# Tuning a minibinder against a YceI family protein

The target is a YceI family protein from Alphaproteobacteria, and the binder is a 63-residue miniprotein. All structures and effects on binding described here come from computational prediction, not experiment.

Target sequence: MIRRAFVLSAASVSLMPSLARAADTVAGRFIAQKKTAKLAFVSAYETDKDKLVIVATEKAHAASKTPARDAEFGEFGSAVTISLAKPGGAVSQAQLAHADFPQNPITLNNVVKGVDVKFAGDRVEGRFTTNGAQSMFEGKPYAVTFDLDLQVNVQIRPKAA

Starting binder: MKRHRYAAEIRIYDPDGSIDTRLMMVEAPDDDREAEQIVRREIERYRRMGIDVAADFTIERVA

Structure prediction before any mutation:
Amino acid sequence: MIRRAFVLSAASVSLMPSLARAADTVAGRFIAQKKTAKLAFVSAYETDKDKLVIVATEKAHAASKTPARDAEFGEFGSAVTISLAKPGGAVSQAQLAHADFPQNPITLNNVVKGVDVKFAGDRVEGRFTTNGAQSMFEGKPYAVTFDLDLQVNVQIRPKAA
Amino acid sequence: MKRHRYAAEIRIYDPDGSIDTRLMMVEAPDDDREAEQIVRREIERYRRMGIDVAADFTIERVA
Repeated sequence: MIRRAFVLSAASVSLMPSLARAADTVAGRFIAQKKTAKLAFVSAYETDKDKLVIVATEKAHAASKTPARDAEFGEFGSAVTISLAKPGGAVSQAQLAHADFPQNPITLNNVVKGVDVKFAGDRVEGRFTTNGAQSMFEGKPYAVTFDLDLQVNVQIRPKAA
Repeated sequence: MKRHRYAAEIRIYDPDGSIDTRLMMVEAPDDDREAEQIVRREIERYRRMGIDVAADFTIERVA
């Protein structure tokens, strides 16, 4: 007789899916040097009037009080941090952290494109891309690319001191 | 207007005497002055984050 069905199944039914209708999602790829990072956690924060930052990370960052800063310095593994403006979704900067970088961050300014970026209530949705590989210096071996589809709720956070 | 691409190396002089390097790629439409201003704003961003140390940079047009 095998009676293992009674193990803790009641605890596993915790109410986590009750808010899934507004779930934050990120999909796509981030490749540096030939190594793909999997970004599984995403959040977005209003940083100023009509300005947002989006933070996508390999490891969870919800407990951080300064997630964008911590992400760009590698605290959550590989990460892409994207600064953009409402309403058009123009991307000004992205900061990249990756295990194969000698120093974090690498900053891309005016290089990243937002595609079909939409703002609906407290959400941002869109695709953010380097539009192919980007090299940092002539003769440098660093090539980076990312292409991320994301849907994320925008939070209001105080500026980091 | 043609866009140019720049690679910048920002050097940060830490109080303990070490030098940290940050890499930056910039796309700017006009000339080297706009690209340099963008790099100077990145250094100012570091200062606002509490990285209040001396920094300089080099910049090279790469495309």

The binder's third strand pairs with a target strand, with Leu23, Met25 and Glu27 making backbone hydrogen bonds to the target's Thr107 and Asn109. Alongside, the binder's helix presents Glu42, Arg45 and Met49 to the target's Gln93, Gln95, Arg69, Glu72 and Phe73. Throughout, residues numbered 69 or higher belong to the target, and lower numbers to the binder.

## 1. R3T, R11E, R22H and M25F

Arg22 hydrogen-bonds to the target's Asn104 backbone, Met25 lies against Gln134, Ser135 and Met136, and Arg3 and Arg11 make no lasting contact. The modelled interface deteriorates, so the starting design remains the current lead.

His22 keeps the hydrogen bond, while Phe25 shifts toward Ile106 and Leu108. The ring may fit this site poorly, though its effect is not isolated.

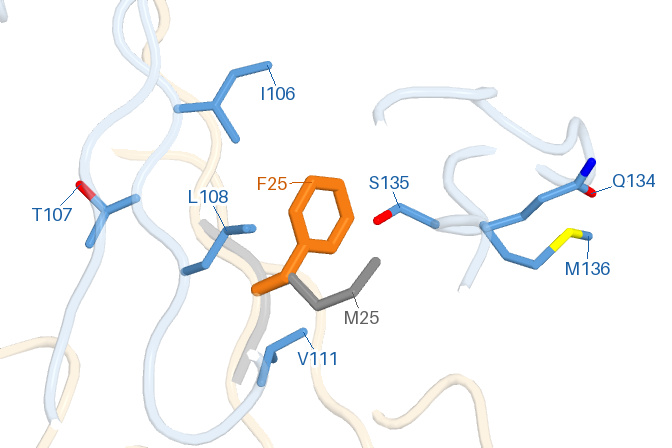
M25F near Ile106, Leu108 and Met136, with the old side chain gray, the new one orange and target residues blue. Throughout, dashed lines are the polar contacts of just the one model drawn; the discussion ignores those that don't recur across predictions.

## 2. D14M and R22P

Asp14 is free of the target, while loop residue Arg22 bonds to Asn104. Predicted affinity decreases, and neither substitution is kept.

Pro22 rests on Pro105 and new hydrogen bonds form nearby, but the Asn104 bond goes and Met49 leaves Phe73. These mixed changes offer no clear explanation.

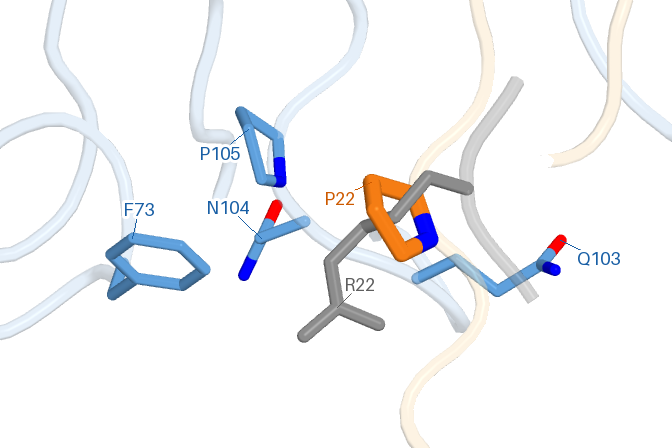
R22P beside the target's Gln103, Asn104 and Pro105.

## 3. D20T, M24H and E42L

Asp20 grazes Gln103, Met24 covers Thr107 and Asn109, and Glu42 hydrogen-bonds to Gln93 and Thr107. The modelled interaction gets much weaker.

The binder can no longer be placed reliably. Leucine cannot make Glu42's side-chain hydrogen bonds, a plausible cause, although the other substitutions may contribute.

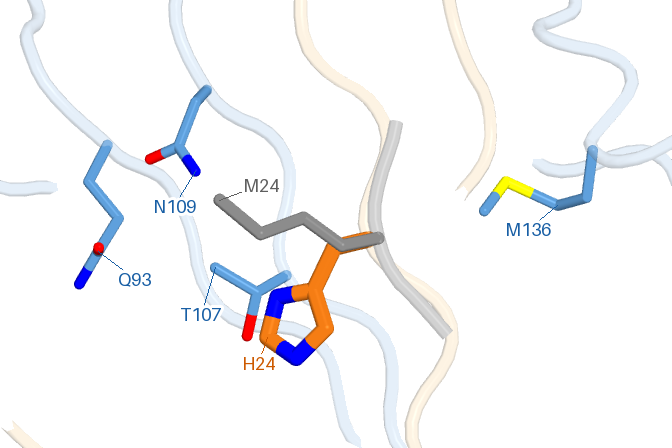
M24H with the target's Thr107 and Asn109.

## 4. D14M, D20K, M25L and P29D

Met25 sits against Gln134, Ser135 and Met136, Asp20 skims Gln103, and Asp14 and Pro29 have no regular partner. The modelled interface improves, making this variant the current lead.

Leu25 preserves the strand pairing and contacts Leu108, Val111 and Met136, while the binder's Tyr46 gains contact with Phe73. A compact aliphatic side chain probably suits the hydrophobic patch around Leu108, but credit cannot be assigned to it alone.

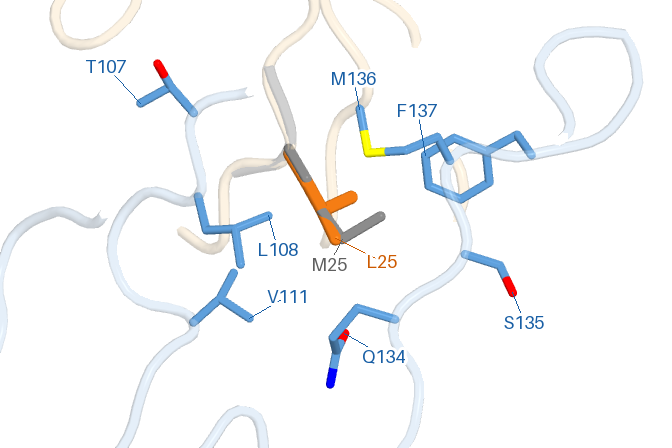
M25L among the target's Leu108, Val111 and Met136.

## 5. R22P and R41A

In the current lead, Arg22 hydrogen-bonds to Gln103 and the Asn104 backbone and touches Pro105. Arg41, on the helix, does not engage the target. Predicted affinity increases, and both substitutions are carried forward.

Pro22 lies against Pro105, and the binder's Ile12 and Met14 reach Phe73 as Met49 leaves it. Proline may steady the loop entering the paired strand. Since R22P also appears in the weaker variant 2, any benefit seems to depend on the surrounding sequence.

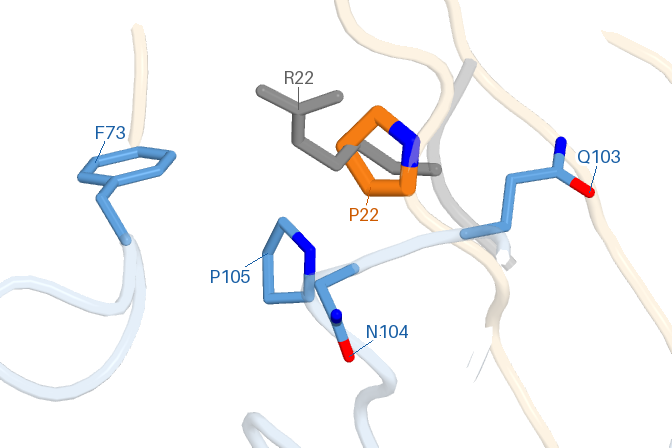
R22P with the target's Pro105 and Phe73.

## 6. L25Y and R45F

Leu25 nestles against Leu108, Val111 and Met136, while Arg45 forms a salt bridge with Glu72 and leans on Gln95. The modelled interface deteriorates sharply.

No dependable binding arrangement emerges. Phenylalanine cannot form the salt bridge, and tyrosine may crowd the site at 25; either could be responsible.

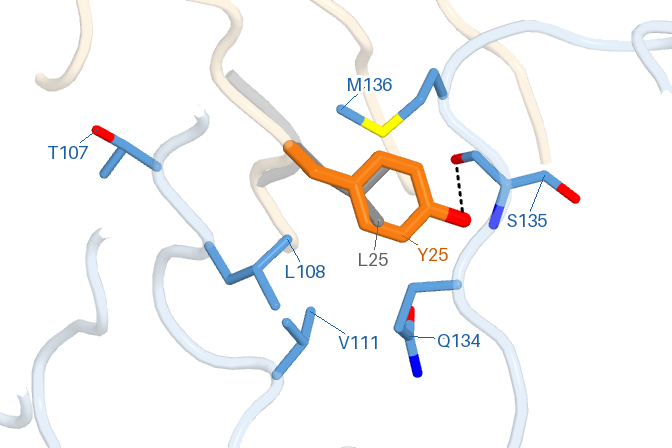
L25Y near the target's Leu108, Val111 and Met136.

## 7. R3H and V26W

Arg3 brushes Asn110, and Val26, on the paired strand, touches Asn109. Predicted affinity is essentially unchanged, and the current lead stays.

Trp26 still touches Asn109, while His3 has no partner. Gains elsewhere, including Leu23 against Ile106, may offset losses such as Glu42's bond to Gln93.

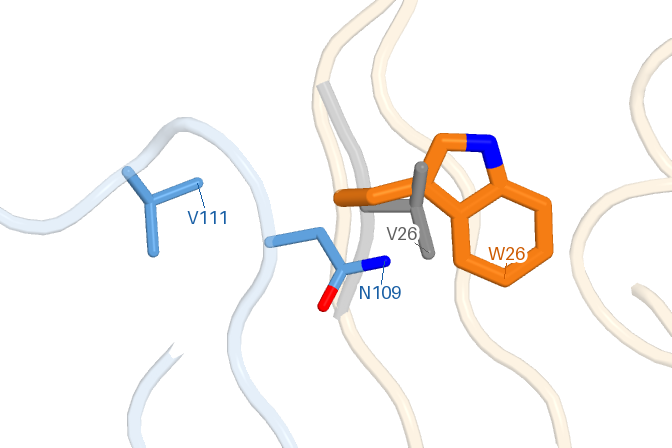
V26W next to the target's Asn109 and Val111.

## 8. P22L and R45L

Pro22 rests on Pro105, and Arg45 pairs with Glu72. Predicted affinity decreases steeply.

Leu22 makes only glancing contact, Leu45 makes none that persists, and Ile12 and Met14 lose Phe73. Hydrophobic bulk appears to replace neither the charge pair nor proline's constrained shape.

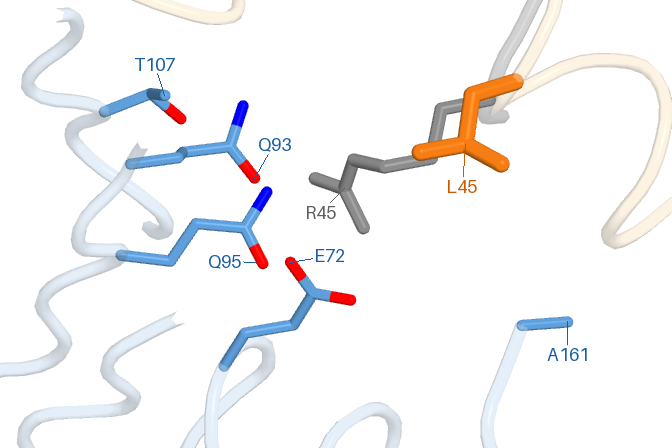
R45L with the target's Glu72, Gln93 and Gln95.

## 9. R5I, D32L and A54S

Arg5, on the first strand, hydrogen-bonds to Gln134; loop residues Asp32 and Ala54 make no sustained contact. The modelled interaction gets stronger, and this variant becomes the current lead.

Ile5 only grazes Val111, Leu32 and Ser54 stay unengaged, and Leu23 gains contact with Ile106. The Gln134 bond appears dispensable, but the contacts do not readily explain the gain.

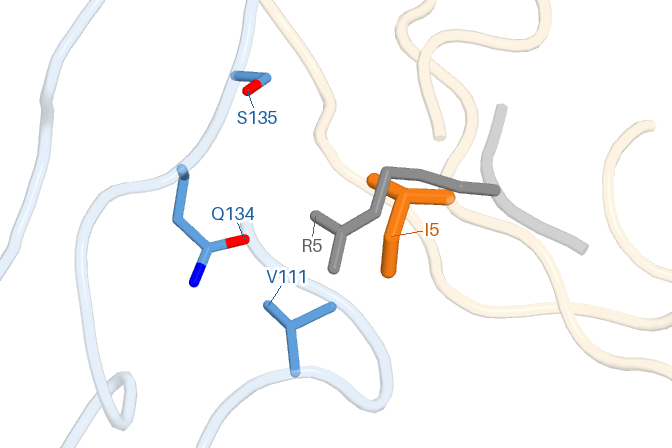
R5I near the target's Val111 and Gln134.

## 10. E9G, E27F, E42Y and E60Q

Glu9 skims Gln103, Glu27 bonds through its backbone to Asn109 and Asn110, and Glu60 has no partner. Glu42 bonds to Gln93 and Thr107, despite lying near the like-charged Glu72. The modelled interface deteriorates badly.

The binder's position becomes uncertain, as in variant 3, which also replaces Glu42. Its hydrogen bonds may matter, though glycine at 9 could also destabilize the binder's sheet.

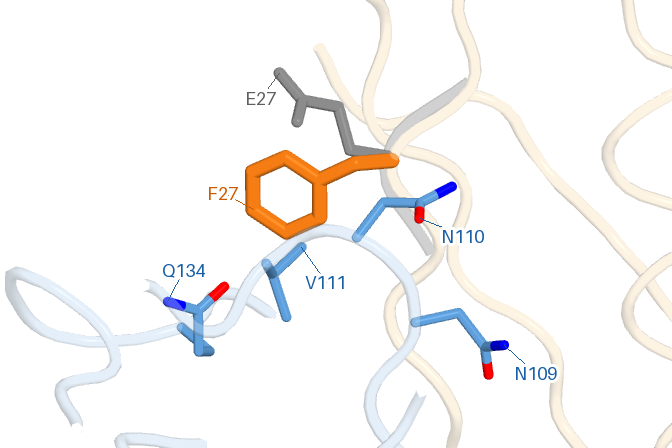
E27F by the target's Asn109 and Asn110, with the variant superimposed on the earlier design's pose.

## 11. K20L, R45D and Y46V

Lys20 and Tyr46 both contact Phe73, while Tyr46 hydrogen-bonds to Glu72, the salt-bridge partner of Arg45. Predicted affinity decreases greatly.

The prediction yields no trustworthy complex. Aspartate probably repels Glu72, and valine lacks both tyrosine's ring and its hydroxyl.

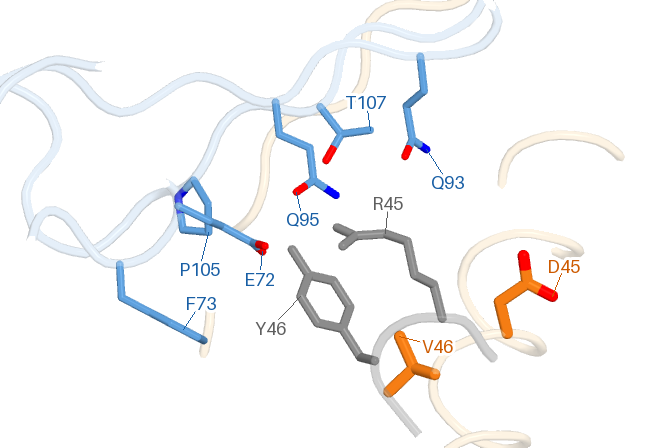
Y46V and R45D with the target's Glu72 and Phe73.

## 12. E9D, K20I, P22H and V62I

Lys20 touches Phe73 and Pro22 touches Pro105. Glu9 lightly contacts Gln103, as Val62 does Met136 and Phe137. The modelled interaction becomes far weaker.

His22 hydrogen-bonds to Pro105 and Thr107, and Ile62 settles against Met136. However, positions 12, 14 and 20 all lose Phe73, suggesting that the new bonds do not compensate for that nonpolar contact.

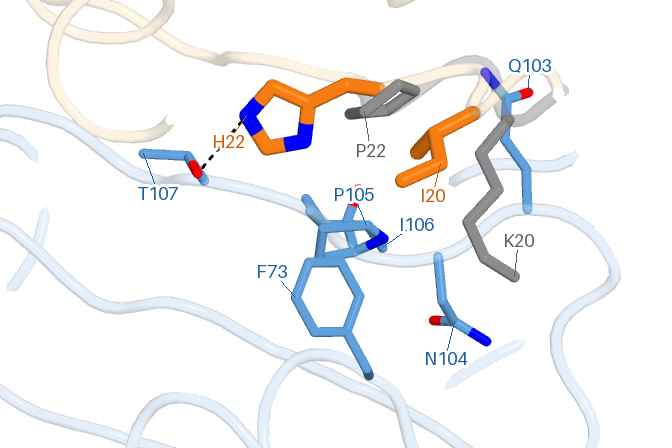
P22H and K20I near the target's Phe73, Pro105 and Thr107.

## 13. K20D, R45K and Y46F

Arg45 and Tyr46 both engage Glu72, and Lys20 joins Tyr46 against Phe73. The modelled interface deteriorates severely.

No reliable pose is found, although lysine keeps the charge at 45 and phenylalanine the ring at 46. Arginine's geometry or tyrosine's hydroxyl may be needed, or Asp20 may be unwelcome near Phe73 and Glu72.

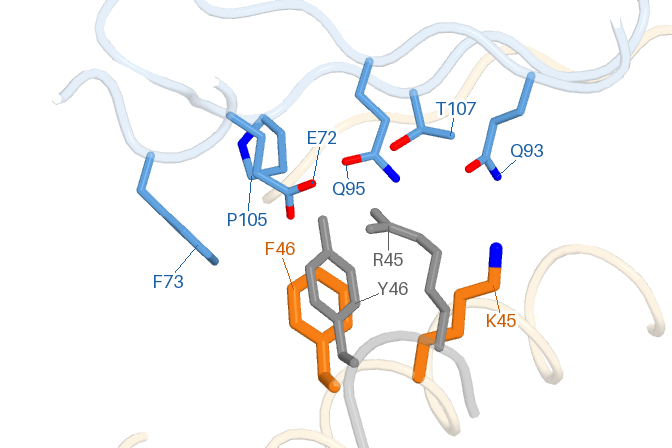
R45K and Y46F with the target's Glu72, Phe73 and Gln95.

## 14. A7L, E9M and E27D

Ala7 has no stable contact, Glu9 brushes Gln103, and Glu27 binds Asn109 and Asn110 through its backbone. The modelled interaction holds about level, leaving the current lead in place.

Leu7 reaches Tyr142, Met9 is unengaged, and Asp27 retains glutamate's contacts. The shorter acid is probably tolerated because these hydrogen bonds use the main chain.

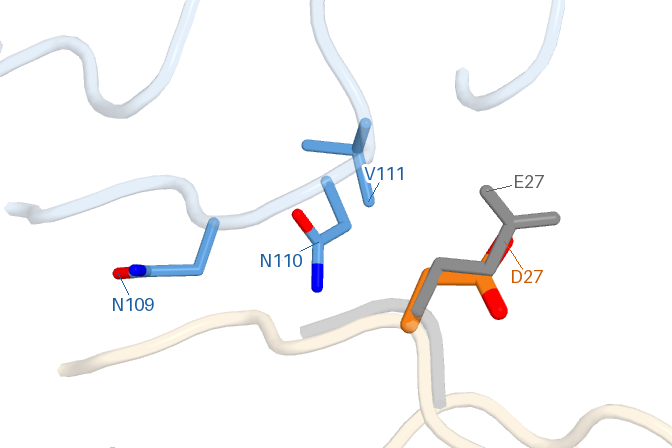
E27D beside the target's Asn109 and Asn110.

## 15. P22M and L25V

Pro22 sits against Pro105, and Leu25 against Leu108. Predicted affinity decreases by a wide margin.

Val25 keeps the strand pairing and touches Leu108 and Tyr142, but Met22 scarcely meets the target. Ile12 and Met14 again lose Phe73, and Thr21 loses its backbone bond to Gln103. Removing proline may loosen this region, though valine could share the blame.

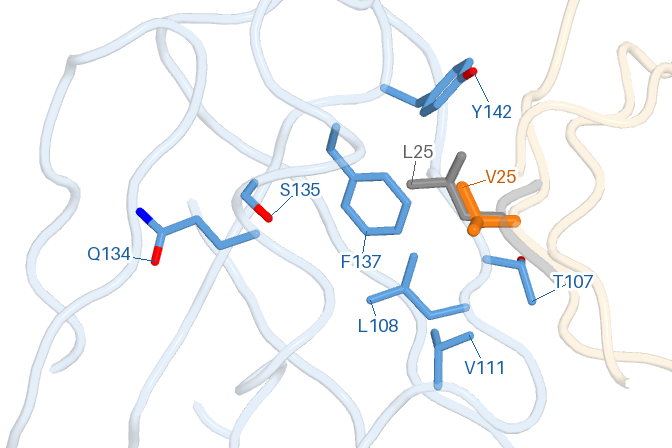
L25V with the target's Leu108 and Tyr142.

## 16. R45S, T58N and V62Y

Arg45 contacts Glu72 and Gln95. On the fourth strand, Thr58 has no partner and Val62 skims Met136 and Phe137. The modelled interaction gets much weaker.

Tyr62 gains contacts with Phe137, Lys140 and Pro141, but Ser45 is disengaged and Ile12 and Met14 leave Phe73. The lost salt bridge likely outweighs these peripheral gains.

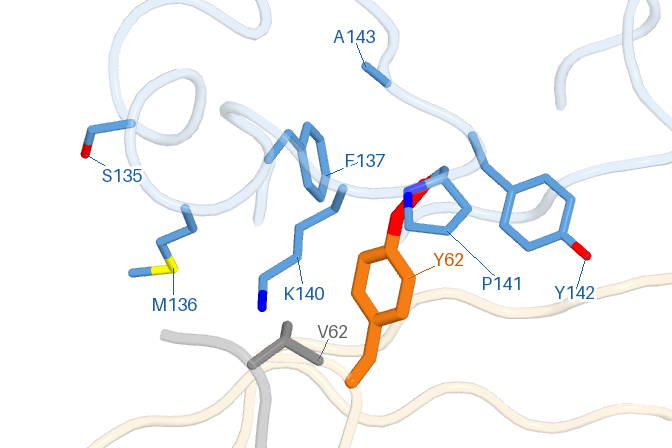
V62Y among the target's Phe137, Lys140 and Pro141.

## What this target wants

The best design is variant 9, which carries R5I, D14M, D20K, R22P, M25L, P29D, D32L, R41A and A54S. Its interface is confidently modelled, and its predicted affinity is far above that of the starting design.

Final binder: MKRHIYAAEIRIYMPDGSIKTPLMLVEADDDLREAEQIVRAEIERYRRMGIDVSADFTIERVA

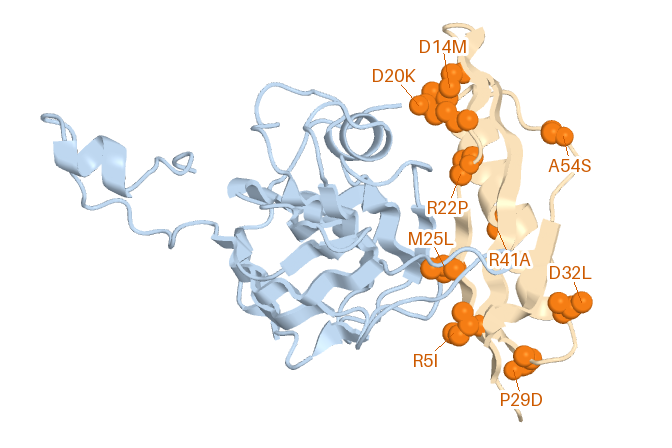
The final complex, with the target pale blue, the binder pale orange and side chains that differ from the start as orange spheres.

The predictions favor a binder strand, residues 23 to 27, paired with the target from Pro105 to Asn110. Leu23 supplies hydrophobic contact with Phe101, Ile106 and Tyr142. Leucine is preferred at 25, against Leu108, and proline at 22 in this sequence context. Position 27 accepts either acidic residue.

On the helix, they favor Arg45 and Tyr46 facing Glu72, with Glu42 hydrogen-bonding to Gln93 and Thr107. Around the target's Phe73, they favor the nonpolar surfaces of Ile12, Met14, Tyr46, Ile51 and the long chain of Lys20.

The predictions argue against aromatics at 25, against replacing Glu42 or Arg45, and against trading the Phe73 contacts for peripheral ones. Every variant that replaces Arg45 fares far worse, even with lysine, although all these preferences are inferred from substitutions made in combination.